Side-chain swaps in a nanobody against a PilZ domain protein

The target is a PilZ domain-containing protein from Alphaproteobacteria, possibly one domain of a longer chain. Its site spans several strands and nearby loops, mixing hydrophobic and charged side chains.

Target sequence: MRKIDTNKANYVGLDQRLSPRSDVYCRLPFVLPDGRQEMCTCVNISADGLLMRYERGLEPGDLVIFRMPIVGRITAKVIWSLGGKTGVQFDRMIGVEDYLPMIRAMGARGDLN

Starting nanobody (VHH): EVQLVESGGGLVQPGGSLTLSCAASGFTISNYIVAWYRQAPGKKRELVAGVFDGNEGDYMDSVKGRFTISRDNAKNSVYLQMNSLRAEDTAVYYCAASRGVTMNGNYWGQGTLVTVSS

The two are predicted to dock like this:
């Protein structure tokens, strides 16, 4: 019997805090699985992953490396890719001390005060 | 109890239409990214369509223009309208919901069978 991915015993529904998503619209350098450096457009982000536009095919399971403001290099795994949009999961949570400054650098141009 | 329940599958002739429903209970589906997957016998499960942050759907190339995904927050449900069905669309269709920007590992329905034949 093949297992089903409904075995997450720690459902996010048991934790009433949602991972907040921030809408950004930010060009972001990243490294493809073959080592080439490319640019994507990050359209939203949370502490544990991001949604980007990038038109070349990526496969679930591929590893990519982003160069994030503040955070620096972070590895992510492709979870899904559809219609030129790709969702990735970071290999670690971005801590709150880095997350807010990162979001400001990515999208808060002109409204920092 | 948290559940996703798909319905609306069935047997349909090529060129026909079906509407699949995905009803959520025990949680508010409008807070989730929702996607439809399908799996034909002997094939990998594939992502067919999804709604991420708004009401706009994204689609795999082979169904674009034929399938439409939509939300109905009042009914706590998501739908997949499937038009111009082809034999290649025959599969079990699964609804999945994810809280984060990833579609990984949250809630899945049991699936509803769509057969396009005759």
């Amino acid at each position: 019997m093949r297992k089903i991915d409904t075995n997450k015993a720690n459902y996010v529904g048991l934790d009433q805090r949602l991972s907040p998503r921030s809408d950004v619209y930010c060009r972001l350098p990243f490294v493809l699985p073959d080592g080439r450096q490319e640019m994507c457009t990050c359209v939203n982000i949370s502490a544990d992953g991001l949604l980007m536009r990038y038109e070349r095919g990526l496969e679930p399971g591929d590893l990519v490396i982003f160069r994030m403001p503040i955070v620096g290099r972070i590895t992510a795994k492709v979870i899904w890719s559809l219609g030129g949009k790709t969702g990735v999961q970071f290999d670690r949570m971005i801590g709150v001390e880095d997350y807010l400054p990162m979001i400001r650098a990515m999208g808060a141009r002109g409204d920092l005060n | 109890e948290v559940q996703l329940v798909e319905s609306g599958g069935g047997l349909v002739q090529p060129g026909g239409s079906l509407t699949l429903s995905c009803a959520a209970s025990g949680f508010t589906i409008s807070n989730y990214i929702v996607a439809w997957y399908r799996q034909a016998p002997g094939k990998k499960r594939e992502l067919v369509a999804g709604v991420f942050d708004g009401n706009e759907g994204d689609y795999m190339d082979s169904v674009k223009g034929r399938f439409t995904i939509s939300r109905d927050n009042a009914k706590n449900s998501v739908y997949l309208q499937m038009n111009s069905l082809r034999a290649e669309d025959t599969a079990v269709y699964y609804c999945a919901a994810s809280r984060g920007v990833t579609m990984n590992g949250n809630y899945w329905g049991q699936g509803t069978l769509v057969t396009v034949s005759s």

Residues are numbered sequentially along each chain, not by an antibody scheme, and belong to the binder unless assigned to the target. All structures and changes in binding are computed predictions, and none has been checked by experiment. Each mutant is built on and compared with the incumbent, the best design so far.

1. D53G, in CDR2, decreases predicted affinity. Asp53 only grazes target Asn44, and the mutant cannot be placed reliably, so contacts explain little. Glycine may make the loop too flexible. The starting design remains the incumbent.

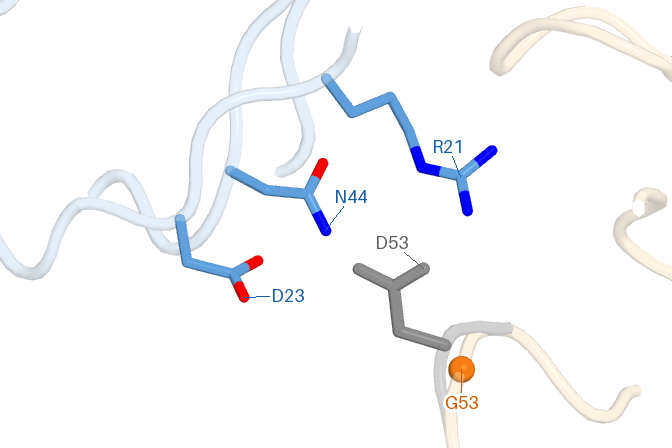
D53G laid onto the earlier pose near target Arg21, Asp23 and Asn44, with the old side chain gray, the new residue orange and target residues blue. The close-ups each come from a single predicted structure, whose polar contacts are dashed; only those that persist from model to model count as bonds in the text.

2. Y107V, in CDR3, leaves predicted affinity about level. Tyr107 rests against target Tyr11, whereas valine finds no lasting partner. The binder shifts, bringing Val2, Phe27 and Tyr32 against target Leu14, which may offset the loss. The swap is not kept.

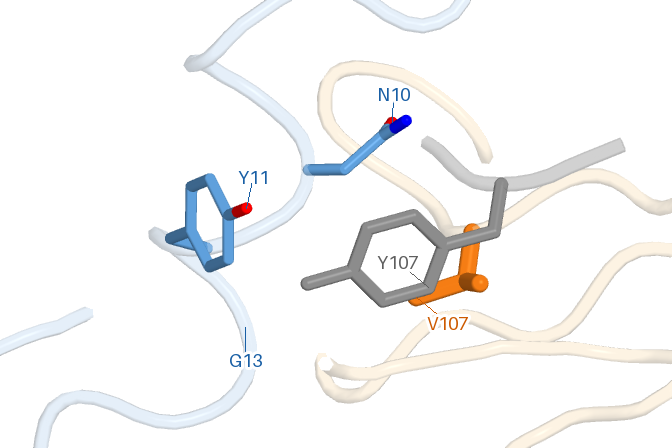
Y107V beside target Asn10, Tyr11 and Gly13.

3. With R99H/Y107R in CDR3, predicted affinity is essentially unchanged. His99 keeps the backbone hydrogen bond to target Arg21 but gives up target Leu18, while Arg107 reaches target Asn7 as well as Tyr11. In the shifted pose, Asn31 also bonds to target Arg21 and Asp53 meets target Val43. Gains and losses seem to cancel, and the incumbent stays.

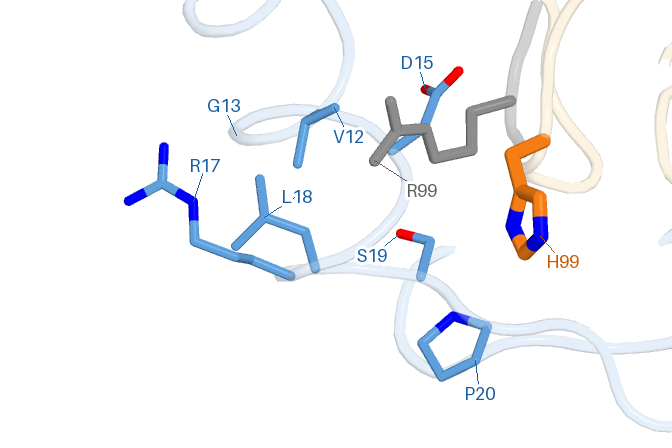
R99H near target Asp15, Arg17, Leu18 and Pro20.

4. R99K/V101Y, also in CDR3, decreases predicted affinity and is dropped. Val101 nestles among target Arg21, Asn44, Gly49 and Leu50, and Arg99 lies against target Leu18. The mutant has no dependable pose. Tyrosine may be too bulky for valine's niche, though the lysine could share the blame.

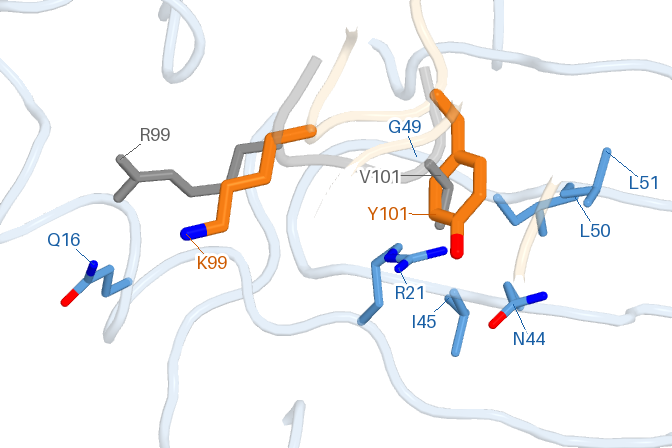
R99K/V101Y with target Arg21, Asn44, Gly49 and Leu50.

5. T102M lowers predicted affinity. Thr102, in CDR3, sits against target Ile79 and Gln89, and where methionine would lie is uncertain. Its long, flexible chain may fit this strand surface poorly. Threonine stays.

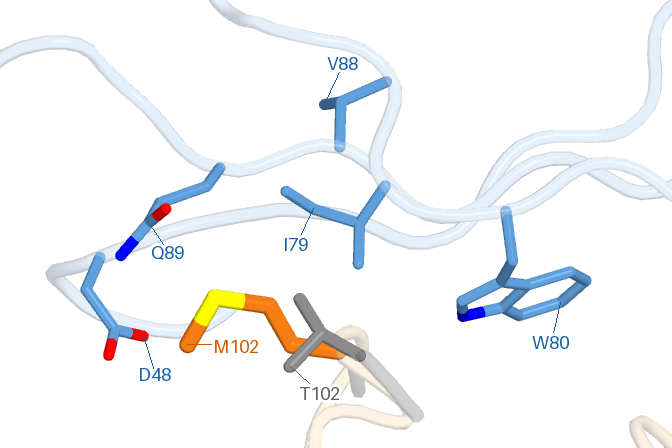
T102M beside target Ile79, Trp80 and Gln89.

6. For F52W/Y59L, in CDR2, predicted affinity decreases. Phe52 presses on target Trp80, while Tyr59 just brushes target Leu82 and Gly83. A larger ring could crowd the target's tryptophan, but the mutant's pose is unresolved and the swaps are not separated. Neither is kept.

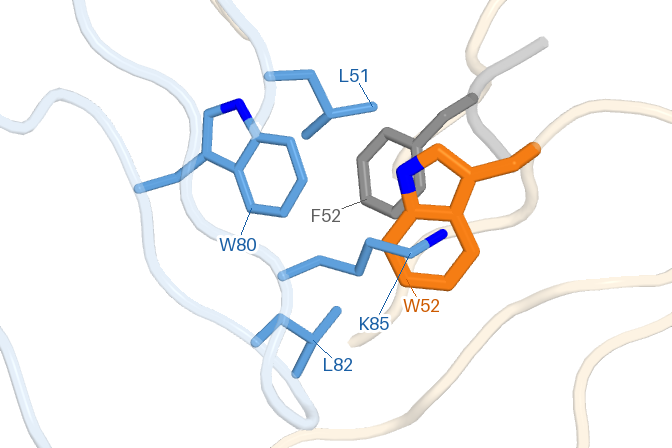
F52W among target Leu51, Trp80, Leu82 and Lys85.

7. D53A/Y59F brings a decrease in predicted affinity and is discarded. It removes a carboxylate and a hydroxyl from CDR2 residues that hardly reach the target, and yields no trustworthy pose. Together with D53G, it hints that polarity at position 53 matters.

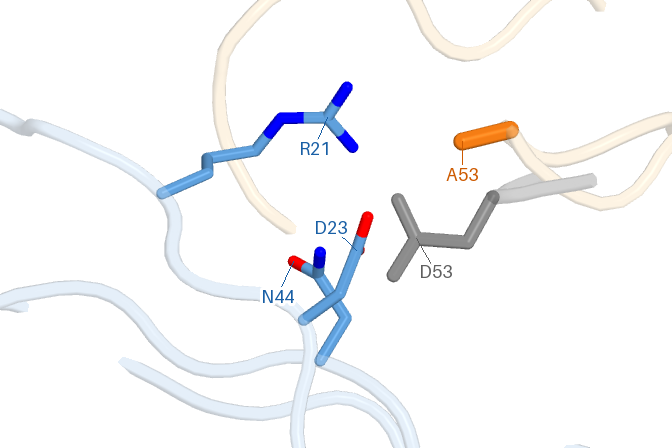
D53A near target Arg21, Asp23 and Asn44.

8. V101I/T102L increases predicted affinity and becomes the incumbent. As the pose adjusts, Ile101 retains valine's backbone hydrogen bond to target Trp80 and extends to target Ile45 and Leu51. Leu102 keeps target Gln89 but leaves target Ile79. One extra carbon plausibly fills the niche at 101 better, although neither swap is tested alone.

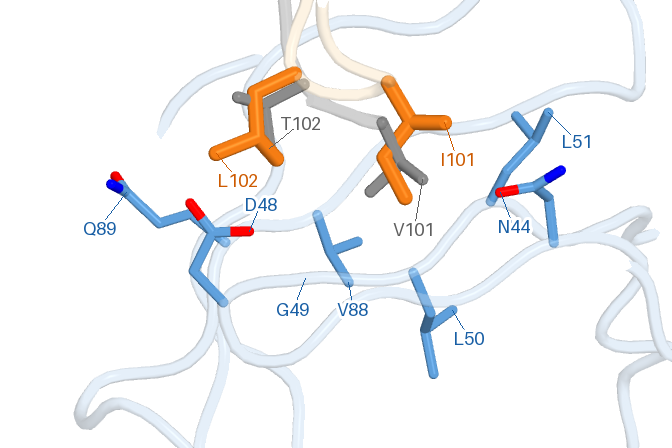
V101I/T102L with target Asn44, Leu50, Leu51 and Gln89.

9. With L102V, predicted affinity falls, so leucine is retained. Leu102 leans on target Gln89, and the mutant has no clear placement. Valine may be too short, but methionine's earlier result suggests that shape counts as well as reach.

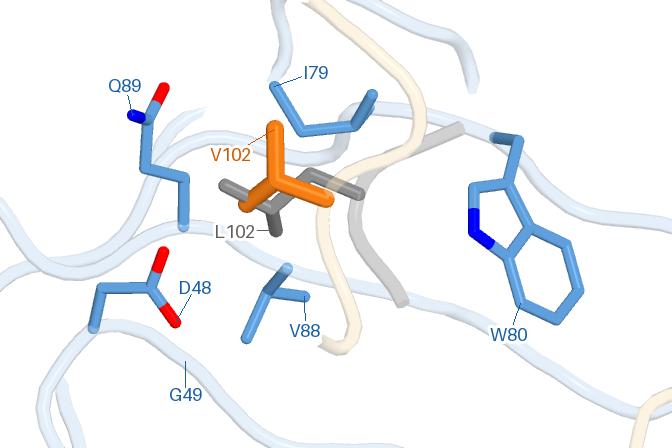
L102V beside target Ile79, Val88 and Gln89.

10. D58S/G100S raises predicted affinity, and both swaps carry forward. In CDR2, Ser58 stays against target Leu82 but loses aspartate's salt bridge to target Lys85. The binder shifts, letting Asp53 pair with target Arg53 and lie against target Val43 and Lys85. Position 100, in CDR3, has no steady contact before or after, so the benefit may come indirectly from this repositioning.

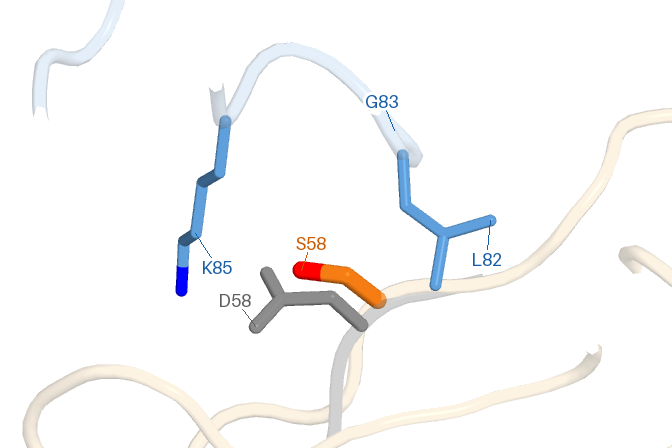
D58S beside target Leu82, Gly83 and Lys85.

11. S58I/S100L decreases predicted affinity sharply and is rejected. Two small polar residues become bulky and hydrophobic, one beside target Leu82 and one without a regular partner. No reliable pose emerges, so crowding at either position is only a possibility.

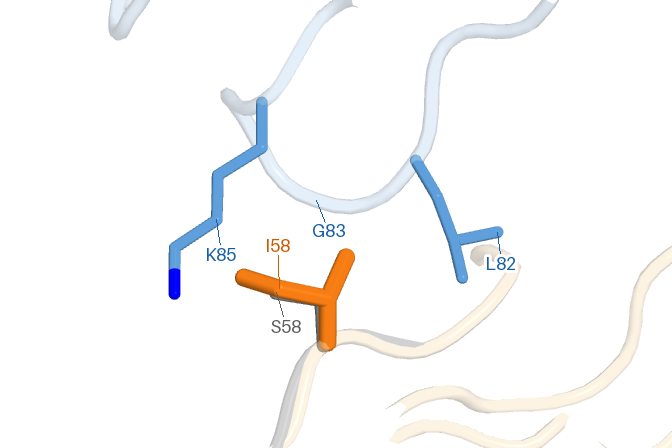
S58I laid onto the earlier pose near target Leu82, Gly83 and Lys85.

12. S58I/Y59L causes a large decrease in predicted affinity, and the incumbent stands. Both original residues lie by target Leu82, and the mutant's contacts cannot be assigned. Ile58 is common to two steep losses, which suggests limited room there, but Leu59 has also appeared in a losing pair.

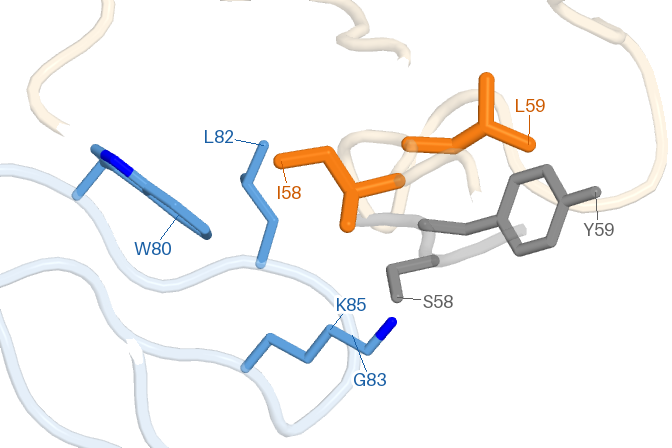
S58I/Y59L with target Trp80, Leu82, Gly83 and Lys85.

13. After D53S, predicted affinity holds roughly steady. Serine gives up salt bridges to target Arg53 and Lys85 and merely skims target Asp23, while a shift brings Ile101 against target Ser46. That packing may compensate, or the bridges may be worth little after the cost of shedding water. Aspartate stays.

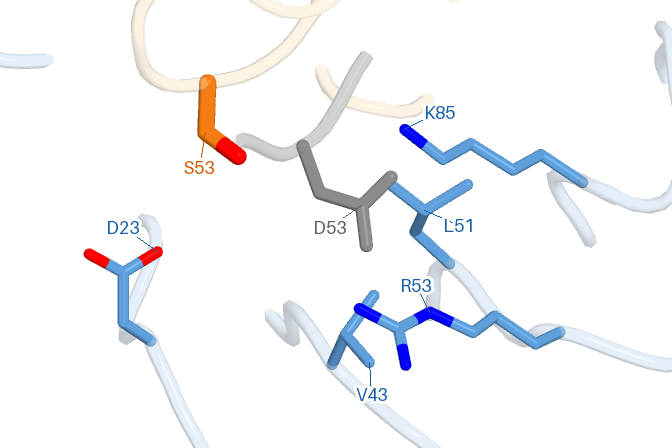
D53S among target Asp23, Val43, Arg53 and Lys85.

14. I101Y/Y107V sends predicted affinity far down and is not adopted. Tyr101 gains a hydrogen bond to the backbone of target Gly49 but loses target Ile45. The binder moves, breaking Arg99's backbone bond to target Arg21 and Asp53's contact with target Val43. Position 107 is disengaged either way, and Y107V was neutral earlier, so the ring at 101 is the likelier cause.

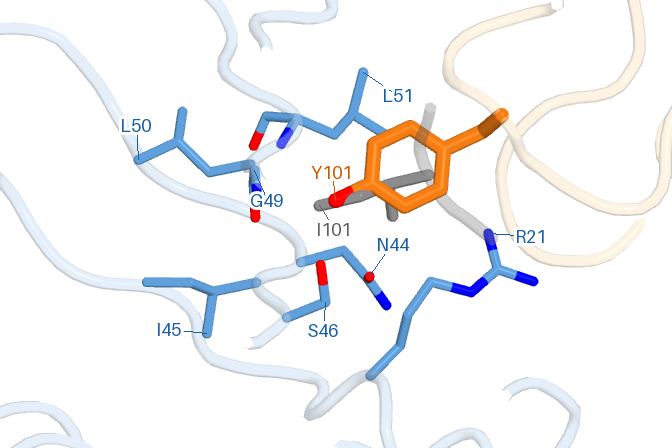
I101Y among target Arg21, Ile45, Gly49 and Leu51.

15. With Y59I, predicted affinity increases, giving a new incumbent. Isoleucine, like tyrosine, only grazes target Leu82 and Gly83, so the effect appears to come through a change of pose. Asp53 leaves target Val43, Arg53 and Lys85 for a salt bridge with target Arg21, despite approaching the like charge of target Asp23. Asn31, in CDR1, adds a backbone hydrogen bond to the same arginine.

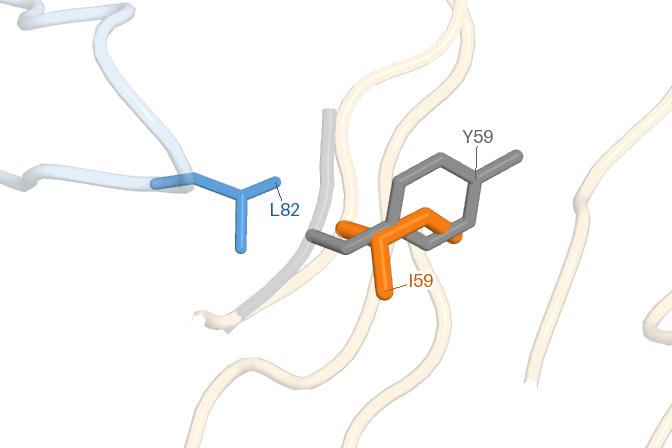
Y59I beside target Leu82, with the old binder laid onto the new pose.

16. D53A greatly decreases predicted affinity and is dropped. Alanine can make neither the salt bridge to target Arg21 nor the hydrogen bonds to target Asn44 and Asn113. Ile33 also loses target Arg21, and Phe52 loses target Leu82, suggesting that this polar network supports the neighboring packing.

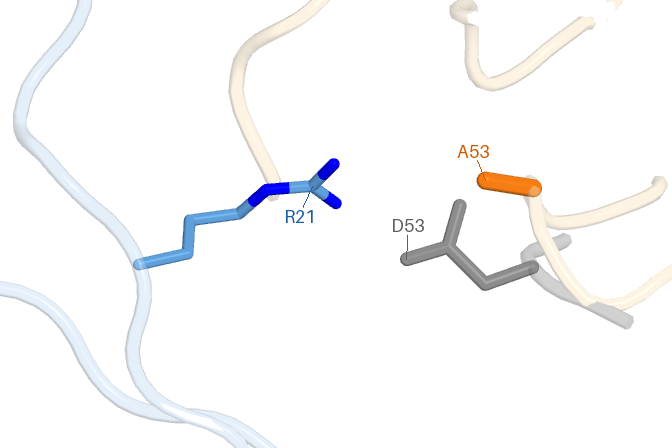
D53A beside target Arg21, with the old binder laid onto the new pose.

17. For E56Y/I59Y, predicted affinity decreases steeply, and neither swap is kept. Glu56, in CDR2, forms salt bridges with target Arg53 and Lys85, whereas neutral tyrosine scarcely reaches the lysine. Asp53 switches from target Arg21 to target Lys85. The lost charge probably matters, but the mutant also undoes the favorable Y59I.

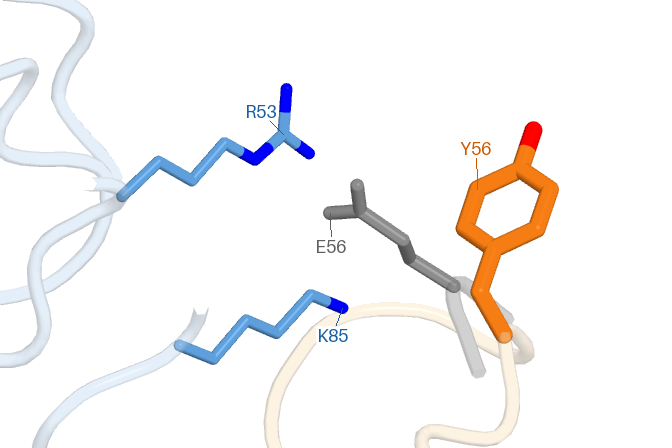
E56Y beside target Arg53 and Lys85.

The best design is mutant 15, carrying D58S/Y59I/G100S/V101I/T102L. Its predicted affinity is far above that of the start, and its interface is modelled with confidence.

Final sequence: EVQLVESGGGLVQPGGSLTLSCAASGFTISNYIVAWYRQAPGKKRELVAGVFDGNEGSIMDSVKGRFTISRDNAKNSVYLQMNSLRAEDTAVYYCAASRSILMNGNYWGQGTLVTVSS

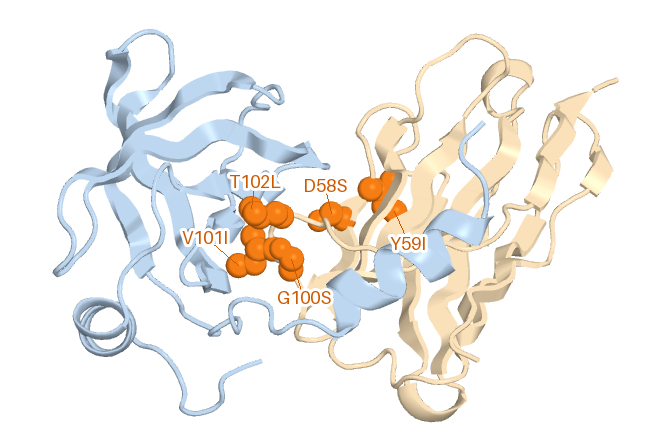
The final complex, with the target pale blue, the binder pale orange and side chains that differ from the start as orange spheres.

The predictions favor a branched aliphatic anchor at position 101. Isoleucine fits among target Arg21, Asn44 to Ser46 and Gly49 to Leu51, with a backbone bond to target Trp80. Beside it, leucine is preferred at 102, against target Gln89. Leu47, Phe52 and Met103 gather around target Trp80, though only Phe52 is ever varied.

Around this core, they favor acidic residues facing the target's basic ones: Asp53 for target Arg21, and Glu56 for target Arg53 and Lys85. Serine is tolerated at 53 in an earlier pose. Backbone bonds from Asn31 and Arg99 further secure target Arg21. Isoleucine at 59, and serines at 58 and 100 taken together, appear to help by positioning the binder.

The predictions disfavor glycine or alanine at 53 and methionine or valine at 102. On the evidence of paired swaps only, they also argue against tyrosine at 101 or 56, tryptophan at 52, and bulky hydrophobic residues at 58 or 100.